Mutating a minibinder against a bacterial macro domain

Our target is a bacterial macro domain-containing protein, and the binder is a small protein of 67 residues.

Target sequence: MDAVVVEEDTYLVLGAKPVAREMHESPERTLEEAESREPEIPGTVLVLEGSPLRLLAVVHDLDEEPSWREEWVASALVAVLQEAEARGIRSLSLPMLGTLYGSLEAQRFVELLREALGSTWLGRLENVWLVVPTDVPRHIFETLRELDVDLEC

Starting binder: GRREQLIRWHPFGDDPEALARAQALLANPEVLEELARYAAERGVDLVVFPAPPGYHPTDEDYERYRR

The two are predicted to dock like this:
Amino acid sequence: MDAVVVEEDTYLVLGAKPVAREMHESPERTLEEAESREPEIPGTVLVLEGSPLRLLAVVHDLDEEPSWREEWVASALVAVLQEAEARGIRSLSLPMLGTLYGSLEAQRFVELLREALGSTWLGRLENVWLVVPTDVPRHIFETLRELDVDLEC
Amino acid sequence: GRREQLIRWHPFGDDPEALARAQALLANPEVLEELARYAAERGVDLVVFPAPPGYHPTDEDYERYRR
């Protein structure tokens, strides 16, 4: 994949995996770094260099309740597509933003993605891999994958 | 808090009926087919890749799927 979209929040902690092993070494330092960081703006996309590129879609504000809004997902989808076009990204992995850590219904996400595709000029993008959550336990999915069992609908 | 929002898992057991319900909680298949058709009109090949919540596909996953 040329790029992967990662669902994030204004403090960029949702995309980080728990690292309990490392917490013993500097818990206070980690908290100080988080507290000194200016929060990101909901509805925006940040780009981390790499192969693949990581497009951090900021669709949660941890200082709000509810911590998600549909308009942030809609704005982030447009920003993802615009960034992909600007960078010549041909293949993109996209999760269903807002449906995992928020309460956005999957059908509504599909409508928002359709609107973003309709409102954005795309001359270079060839493939979008929409990651659709199945609510299958992770260990079951990994076992099925190793047995070459297809889970798609 | 922030930690509660980071740890939201919805595991199903190994019950086949629960798996089928999980697939039904995803987008309506007709809606995904319509989206794919709409994307194709704009030159975009939409690939639906089912995965557990929070799973990030690897390069091996994409190569295996493309076979």

The site centers on a target strand edge, V128 to V132, which pairs with the binder's only strand. Two target helices flank it, one carrying V110, R114 and L117, the other R138, F141 and R145. All the structures and binding outcomes we will see are computed, and none is measured. Each variant is built on the baseline, the best design so far, and compared with it. Mutations are always in the binder.

Variant 1. When Y to L at position 62 is introduced, the predicted complex is much weaker. Binder Y62, in the fourth helix, lies against target M1 and W129. Leucine is smaller and has neither ring nor hydroxyl, so it may cover that surface less well. The variant has no reliable placement, so we cannot inspect its contacts.

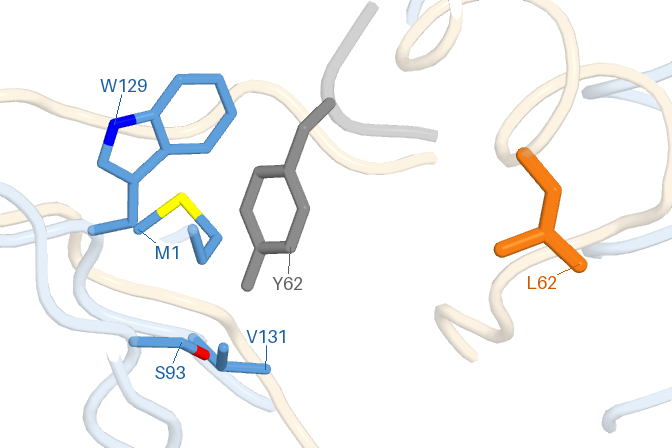
Y to L at position 62 on the earlier pose, near target M1 and W129, with the old side chain gray, the new one orange and target residues blue. Each close-up shows one of several predicted models, with close polar atoms joined by dashes; only those that persist from model to model count as bonds in the text.

Variant 2. If we make R to Y at position 8, L to E at 26, Y to I at 38 and F to R at 49, the target is expected to find a far looser partner. Binder R8 has no stable contact, but L26 touches target V132, Y38 lies along target R114 and L117, and F49 meets target W129. Putting charges at two hydrophobic contacts may be why no dependable pose emerges.

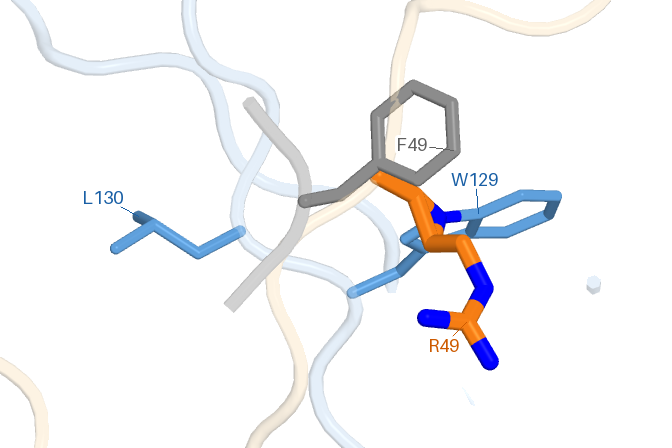
F to R at position 49, with target W129 and L130.

Variant 3. For D to Y at position 61, predicted binding is far lower. Binder D61, in the fourth helix, forms a salt bridge with target R145. A neutral, bulky tyrosine cannot replace that charge pairing, a plausible reason the placement becomes uncertain.

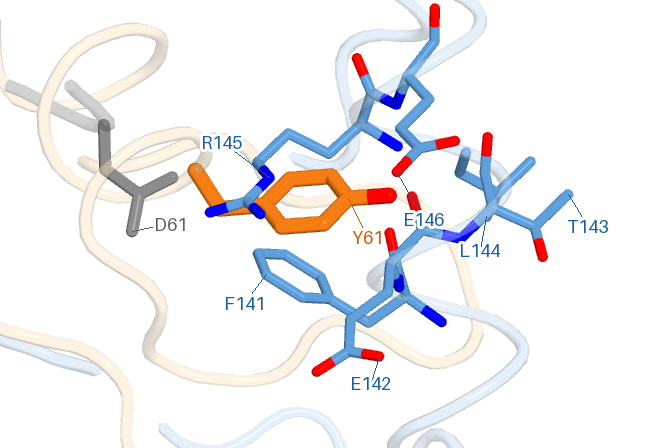
D to Y at position 61 on the earlier pose, near target F141 and R145.

Variant 4. Together, Q to K at position 23, A to V at 39, L to Q at 46 and R to Q at 64 are very harmful to predicted binding. Binder Q23 has no lasting contact, A39 grazes target L117, L46 rests on target V128, and R64 hydrogen-bonds to the backbone of target R145. No pose is trustworthy. Making the strand's leucine polar is one suspect among these mutations.

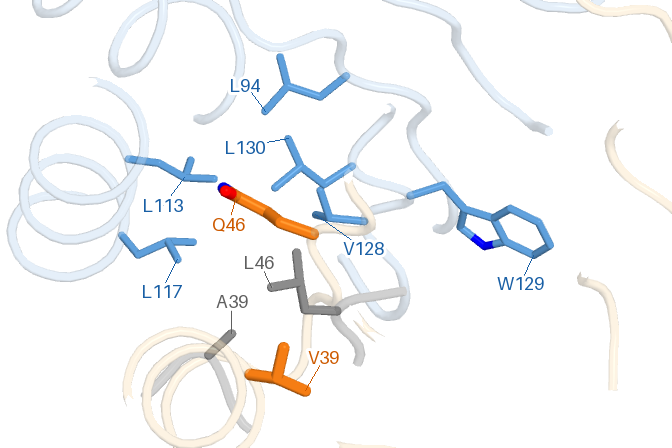
L to Q at position 46 and A to V at 39 on the earlier pose, near target L117 and V128.

Variant 5. When we introduce V to P at position 47, A to V at 51, Y to F at 55 and Y to R at 65, the modelled complex is much weaker. Binder V47 and A51 make backbone hydrogen bonds to the target strand, Y55 hydrogen-bonds to target R145, and Y65 touches target W129. Proline lacks an amide hydrogen and could break the strand pairing, though with no reliable pose and several mutations we cannot be sure.

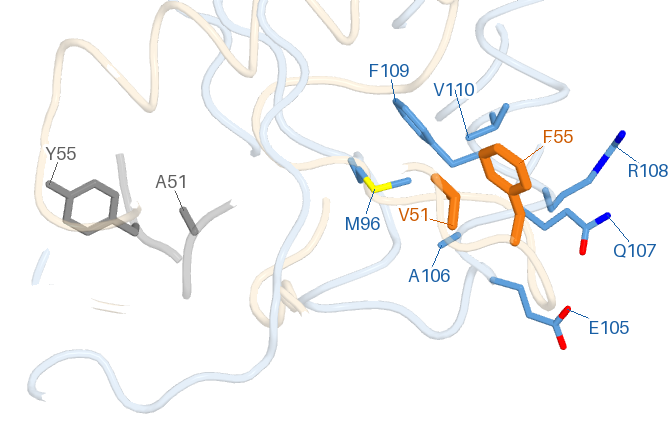
A to V at position 51 and Y to F at 55 on the earlier pose, with target M96, A106 and V110.

Variant 6. If L to E at position 46 is engineered in, the target is predicted to find a far looser partner. Again the binder has no dependable placement. Both glutamine and glutamate here accompany large losses, suggesting that the contact with target V128, or the binder's own fold, needs a nonpolar side chain.

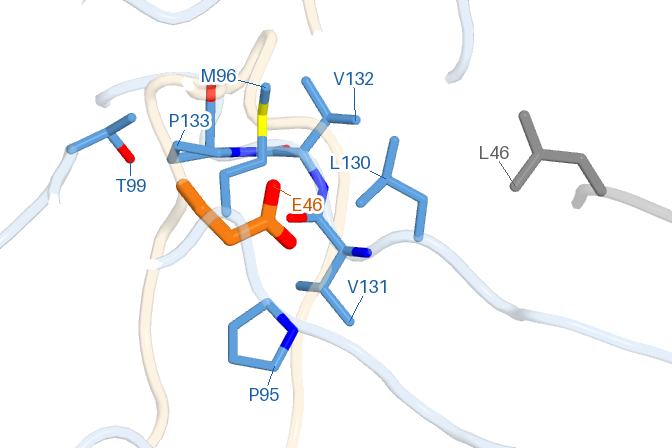
L to E at position 46 on the earlier pose, with target L130, V131 and V132.

Variant 7. For F to A at position 12, predicted binding is higher. Binder F12, in the first helix, has no stable target contact, while alanine brushes the target loop of L100, Y101 and G102. The pose shifts, and binder R3 gains packing on target L31 and a salt bridge to target E35. Removing the ring may let this helix settle onto the target. This becomes the baseline.

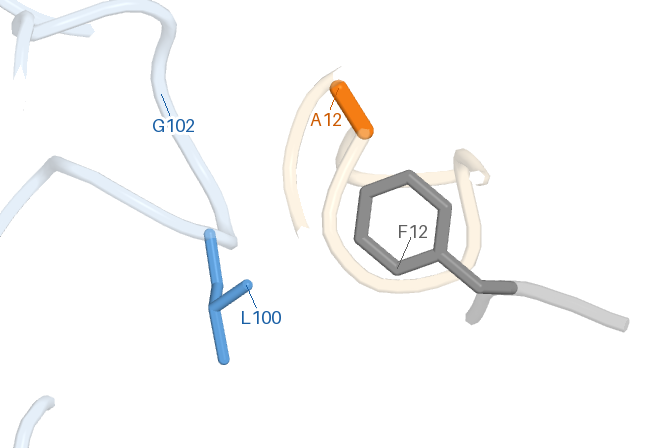
F to A at position 12, with the old binder overlaid on the new pose, beside target L100 and G102.

Variant 8. For predicted binding, Y to E at position 55 is about neutral. The tyrosine, in the loop after the binder's strand, rests on target R138 and F141; glutamate only skims target V131 and R138. Binder V44 and D45 pick up target N127 while other contacts go, so gains may offset losses. We keep the baseline.

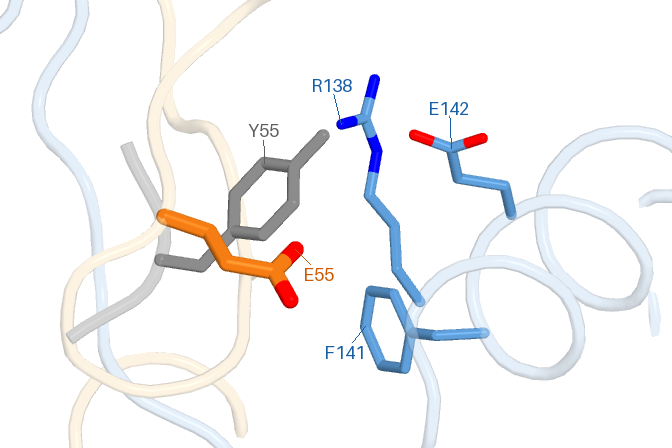
Y to E at position 55, near target R138 and F141.

Variant 9. When R to K at position 2, I to D at 7, F to Y at 49 and Y to R at 62 are introduced, the predicted complex is weaker. Binder Y49 preserves the old contacts, R62 still meets target W129, and K2 gains a salt bridge to target D63. But binder D7 gives up packing on target L31 and sits near target E28, where repulsion may contribute.

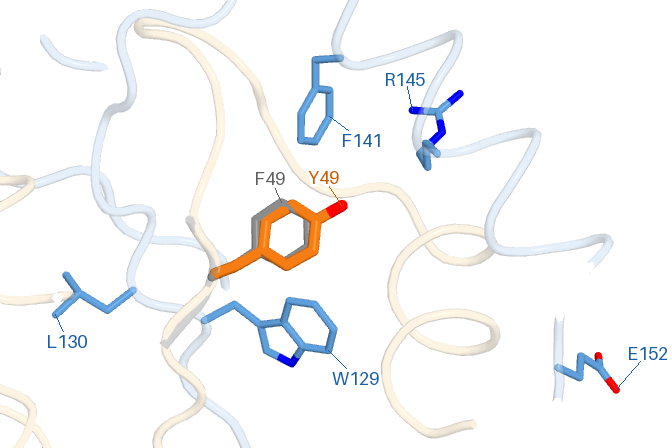
F to Y at position 49, with target W129, L130 and F141.

Variant 10. If we make A to G at position 12, G to P at 43, P to R at 57 and D to Q at 61, the target should find a far looser partner, by prediction. Binder A12 and G43 make only glancing contacts, P57 sits on target S93, W129 and V131, and D61 pairs with target R145. The pose becomes unreliable, perhaps through the lost charge or the altered backbone flexibility.

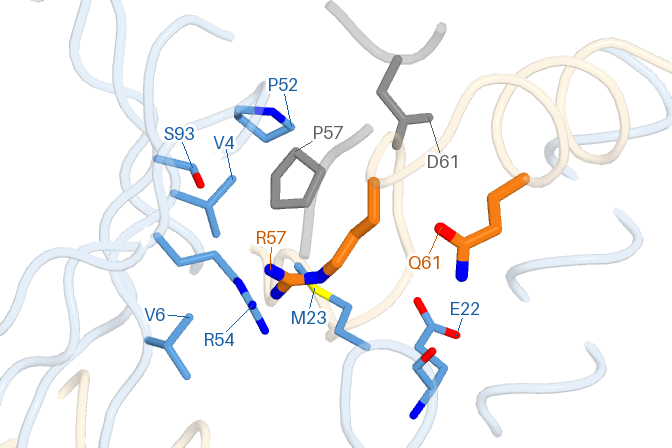
P to R at position 57 and D to Q at 61 on the earlier pose, with target V4, V6 and S93.

Variant 11. For R to Q at position 3, computed binding is lower. Glutamine still touches target L31 and E35, with a backbone hydrogen bond to the latter, but the salt bridge is gone. Positive charge seems to matter at this end of the first helix.

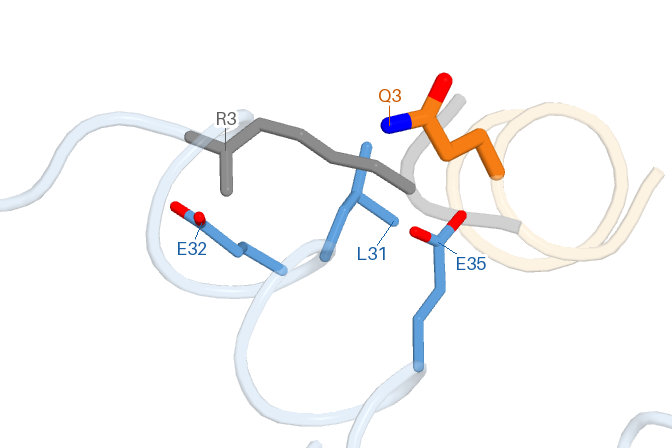
R to Q at position 3, with target L31, E32 and E35.

Variant 12. For predicted binding, the combination of A to L at position 12, A to V at 22, L to S at 26 and P to R at 53 is harmful. Binder R53 adds a hydrogen bond to the backbone of target T99. However, binder L12 has no stable contact, and the second helix loses its packing on target P133 and V132. The pose shifts and binder R3 leaves target L31 and E35, possibly because bulk has returned at 12.

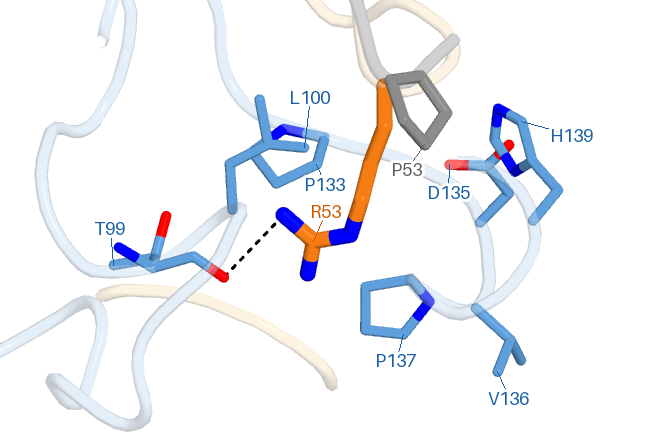
P to R at position 53, near target T99, L100 and D135.

Variant 13. When I to L at position 7, W to F at 9, P to G at 11 and R to E at 64 are introduced, the modelled complex is weaker. Binder E64 turns a like-charge encounter with target R145 into a salt bridge, and F9 retains target L14, H60 and L62. Yet binder positions 7 and 11 let go of target L31 and Y101, and R3 loses its salt bridge. Those first-helix losses may outweigh the gain.

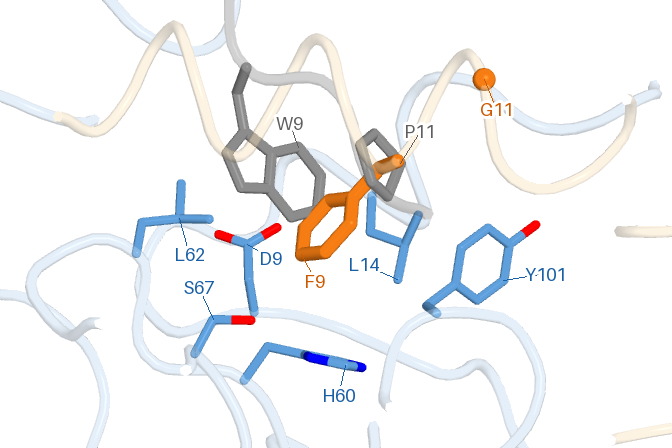
W to F at position 9 and P to G at 11, with the old binder overlaid on the new pose, near target L14, H60, L62 and Y101.

Variant 14. If we make W to E at position 9, L to W at 25, A to L at 39 and V to I at 47, the target is expected to find a looser partner. Binder I47 keeps the strand pairing, L39 reaches target L117, and W25 keeps target M96 but leaves V110. Binder E9 abandons target L14, H60 and L62, a largely nonpolar patch that probably suits a charge poorly.

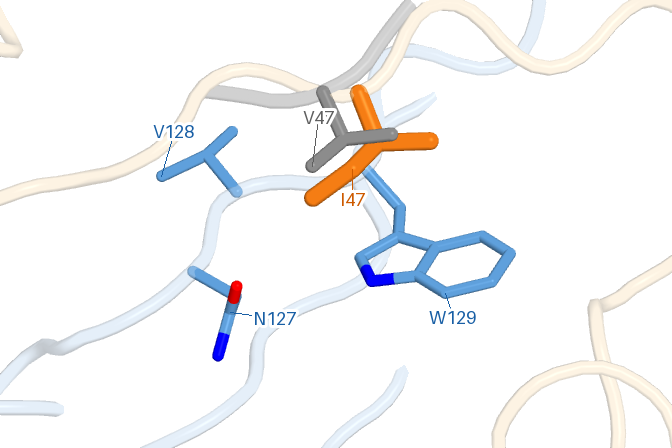
V to I at position 47, with target N127, V128 and W129.

Variant 15. For L to E at position 25, predicted binding is lower. The leucine, in the second helix, rests on target M96 and V110. Glutamate instead hydrogen-bonds to the backbone of target A106 and Q107, close to the negative target E105. These bonds apparently do not repay the lost hydrophobic contact and the repulsion.

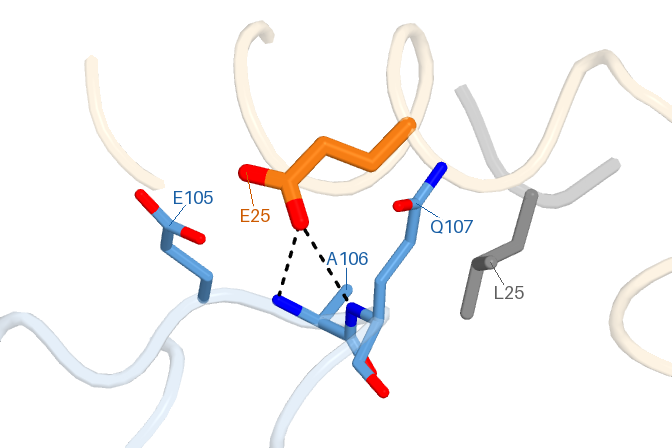
L to E at position 25, with the old binder overlaid on the new pose, near target E105, A106 and Q107.

Variant 16. Together, R to D at position 21, L to Y at 25, L to F at 35 and R to E at 42 are harmful to predicted binding. Binder position 21 loses its salt bridge to target E105, 35 leaves target R114, and 42 leaves target L117. Binder Y25 hydrogen-bonds to target T99 but, like the other replacements there, misses target V110. The pose shifts, and no single mutation can be blamed.

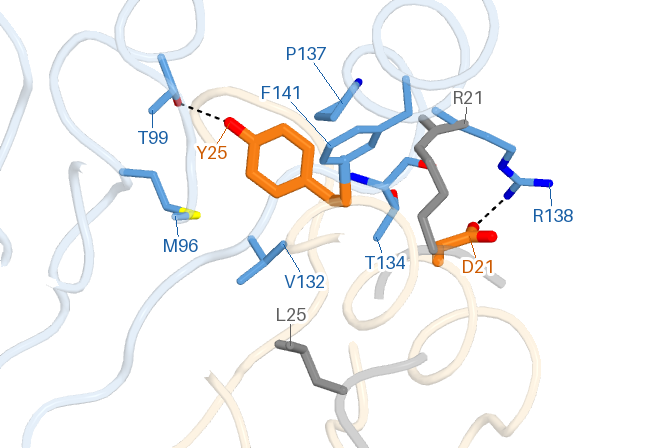
L to Y at position 25 and R to D at 21, with the old binder overlaid on the new pose, near target M96, T99 and T134.

Variant 17. When L to I at position 26 is introduced, the predicted complex is weaker. Both side chains touch target V132, so the local contact does not explain it. The pose shifts, and binder R2 and R3 lose packing on target Y11, L31 and E35. Isoleucine's branching near the backbone may disturb how the helices sit.

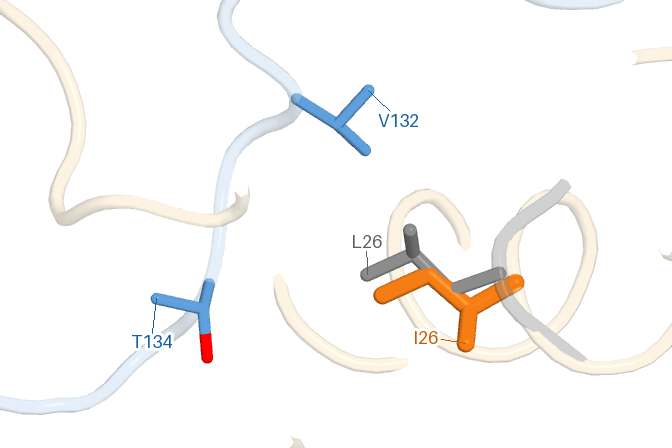
L to I at position 26, near target V132 and T134.

Variant 18. If we make R to L at position 3, Y to F at 38, D to F at 59 and Y to L at 62, the target is predicted to find a looser partner. Binder F38 keeps the old contacts. Binder L3 lies on target P27, E28 and L31 without a salt bridge, though R2 now pairs with target E35. Binder positions 59 and 62 lose hydrogen bonds to target M1 and N127, which may add to the cost.

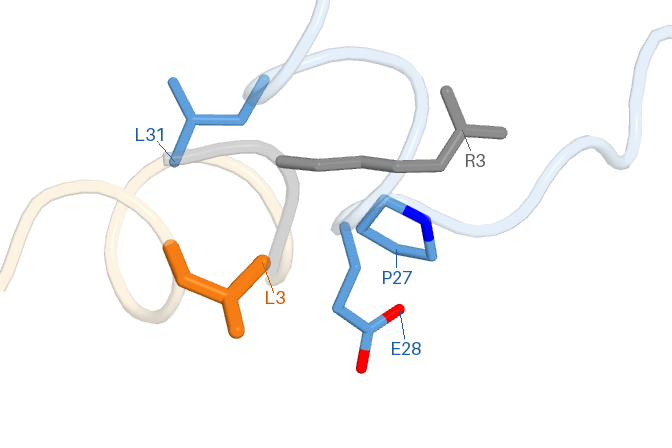
R to L at position 3, with the old binder overlaid on the new pose, near target P27, E28 and L31.

Variant 19. For W to M at position 9, H to M at 10, V to L at 31 and Y to E at 55, predicted binding is higher. Binder M9 retains target L14, H60 and L62, while M10 reaches target P27, where histidine had no stable contact. In the third helix, binder L31 adds target Q107 to V110. Binder E55 forms a salt bridge with target R138, and R2 gains one with target E35. E55 alone made little difference, so the other mutations or the combination probably account for the gain. We keep all four.

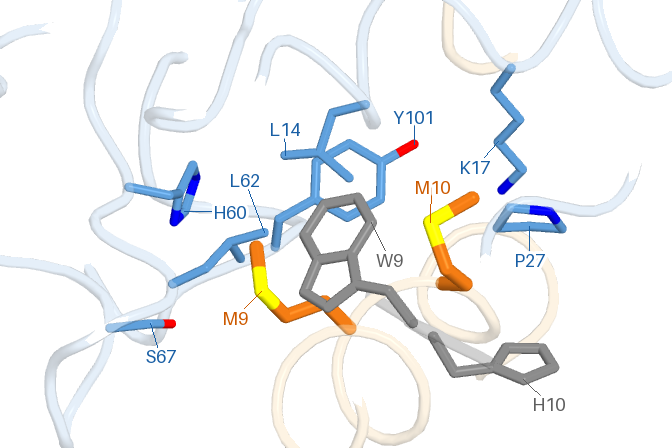
W to M at position 9 and H to M at 10, with the old binder overlaid on the new pose, near target L14, P27, H60 and L62.

Variant 19, which also carries F to A at position 12, is the best design overall. Its modelled interface is confident, and its predicted binding is far better than the starting binder's.

Final sequence: GRREQLIRMMPAGDDPEALARAQALLANPELLEELARYAAERGVDLVVFPAPPGEHPTDEDYERYRR

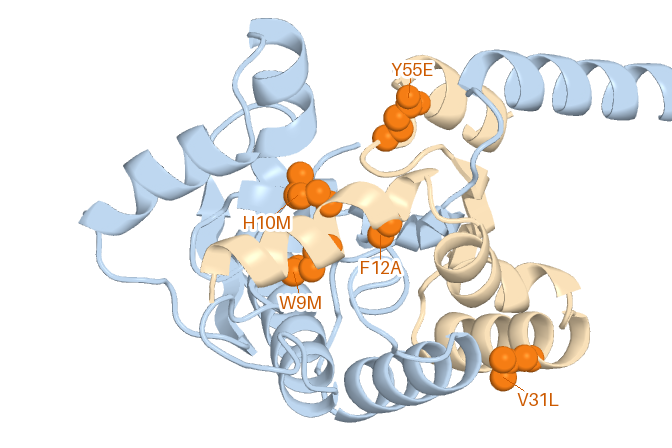
The final complex, with the target pale blue, the binder pale orange and side chains that differ from the start as orange spheres.

So what does this target want? The predictions favor a binder strand, positions 45 to 51, paired with the target's strand edge, with leucine at 46 against target V128 and an aromatic ring at 49 against target W129. Around it they favor binder leucines at 25 and 26 for target M96, V110 and V132, nonpolar residues at 31 and 35 for target V110, and tyrosine at 62 for target M1 and W129.

In the binder's first helix, they favor a small alanine at 12, hydrophobic side chains at 9 and 10, and arginine at 3 facing target E35. On the other flank, they favor binder D61 facing target R138 and R145, with glutamate accepted at 55.

They disfavor charges at the hydrophobic contacts, acids beside target E28 or E105, bulk at binder position 12 and, less certainly, proline in the strand. Even a swap as mild as L to I at position 26 can move the pose and lower predicted binding.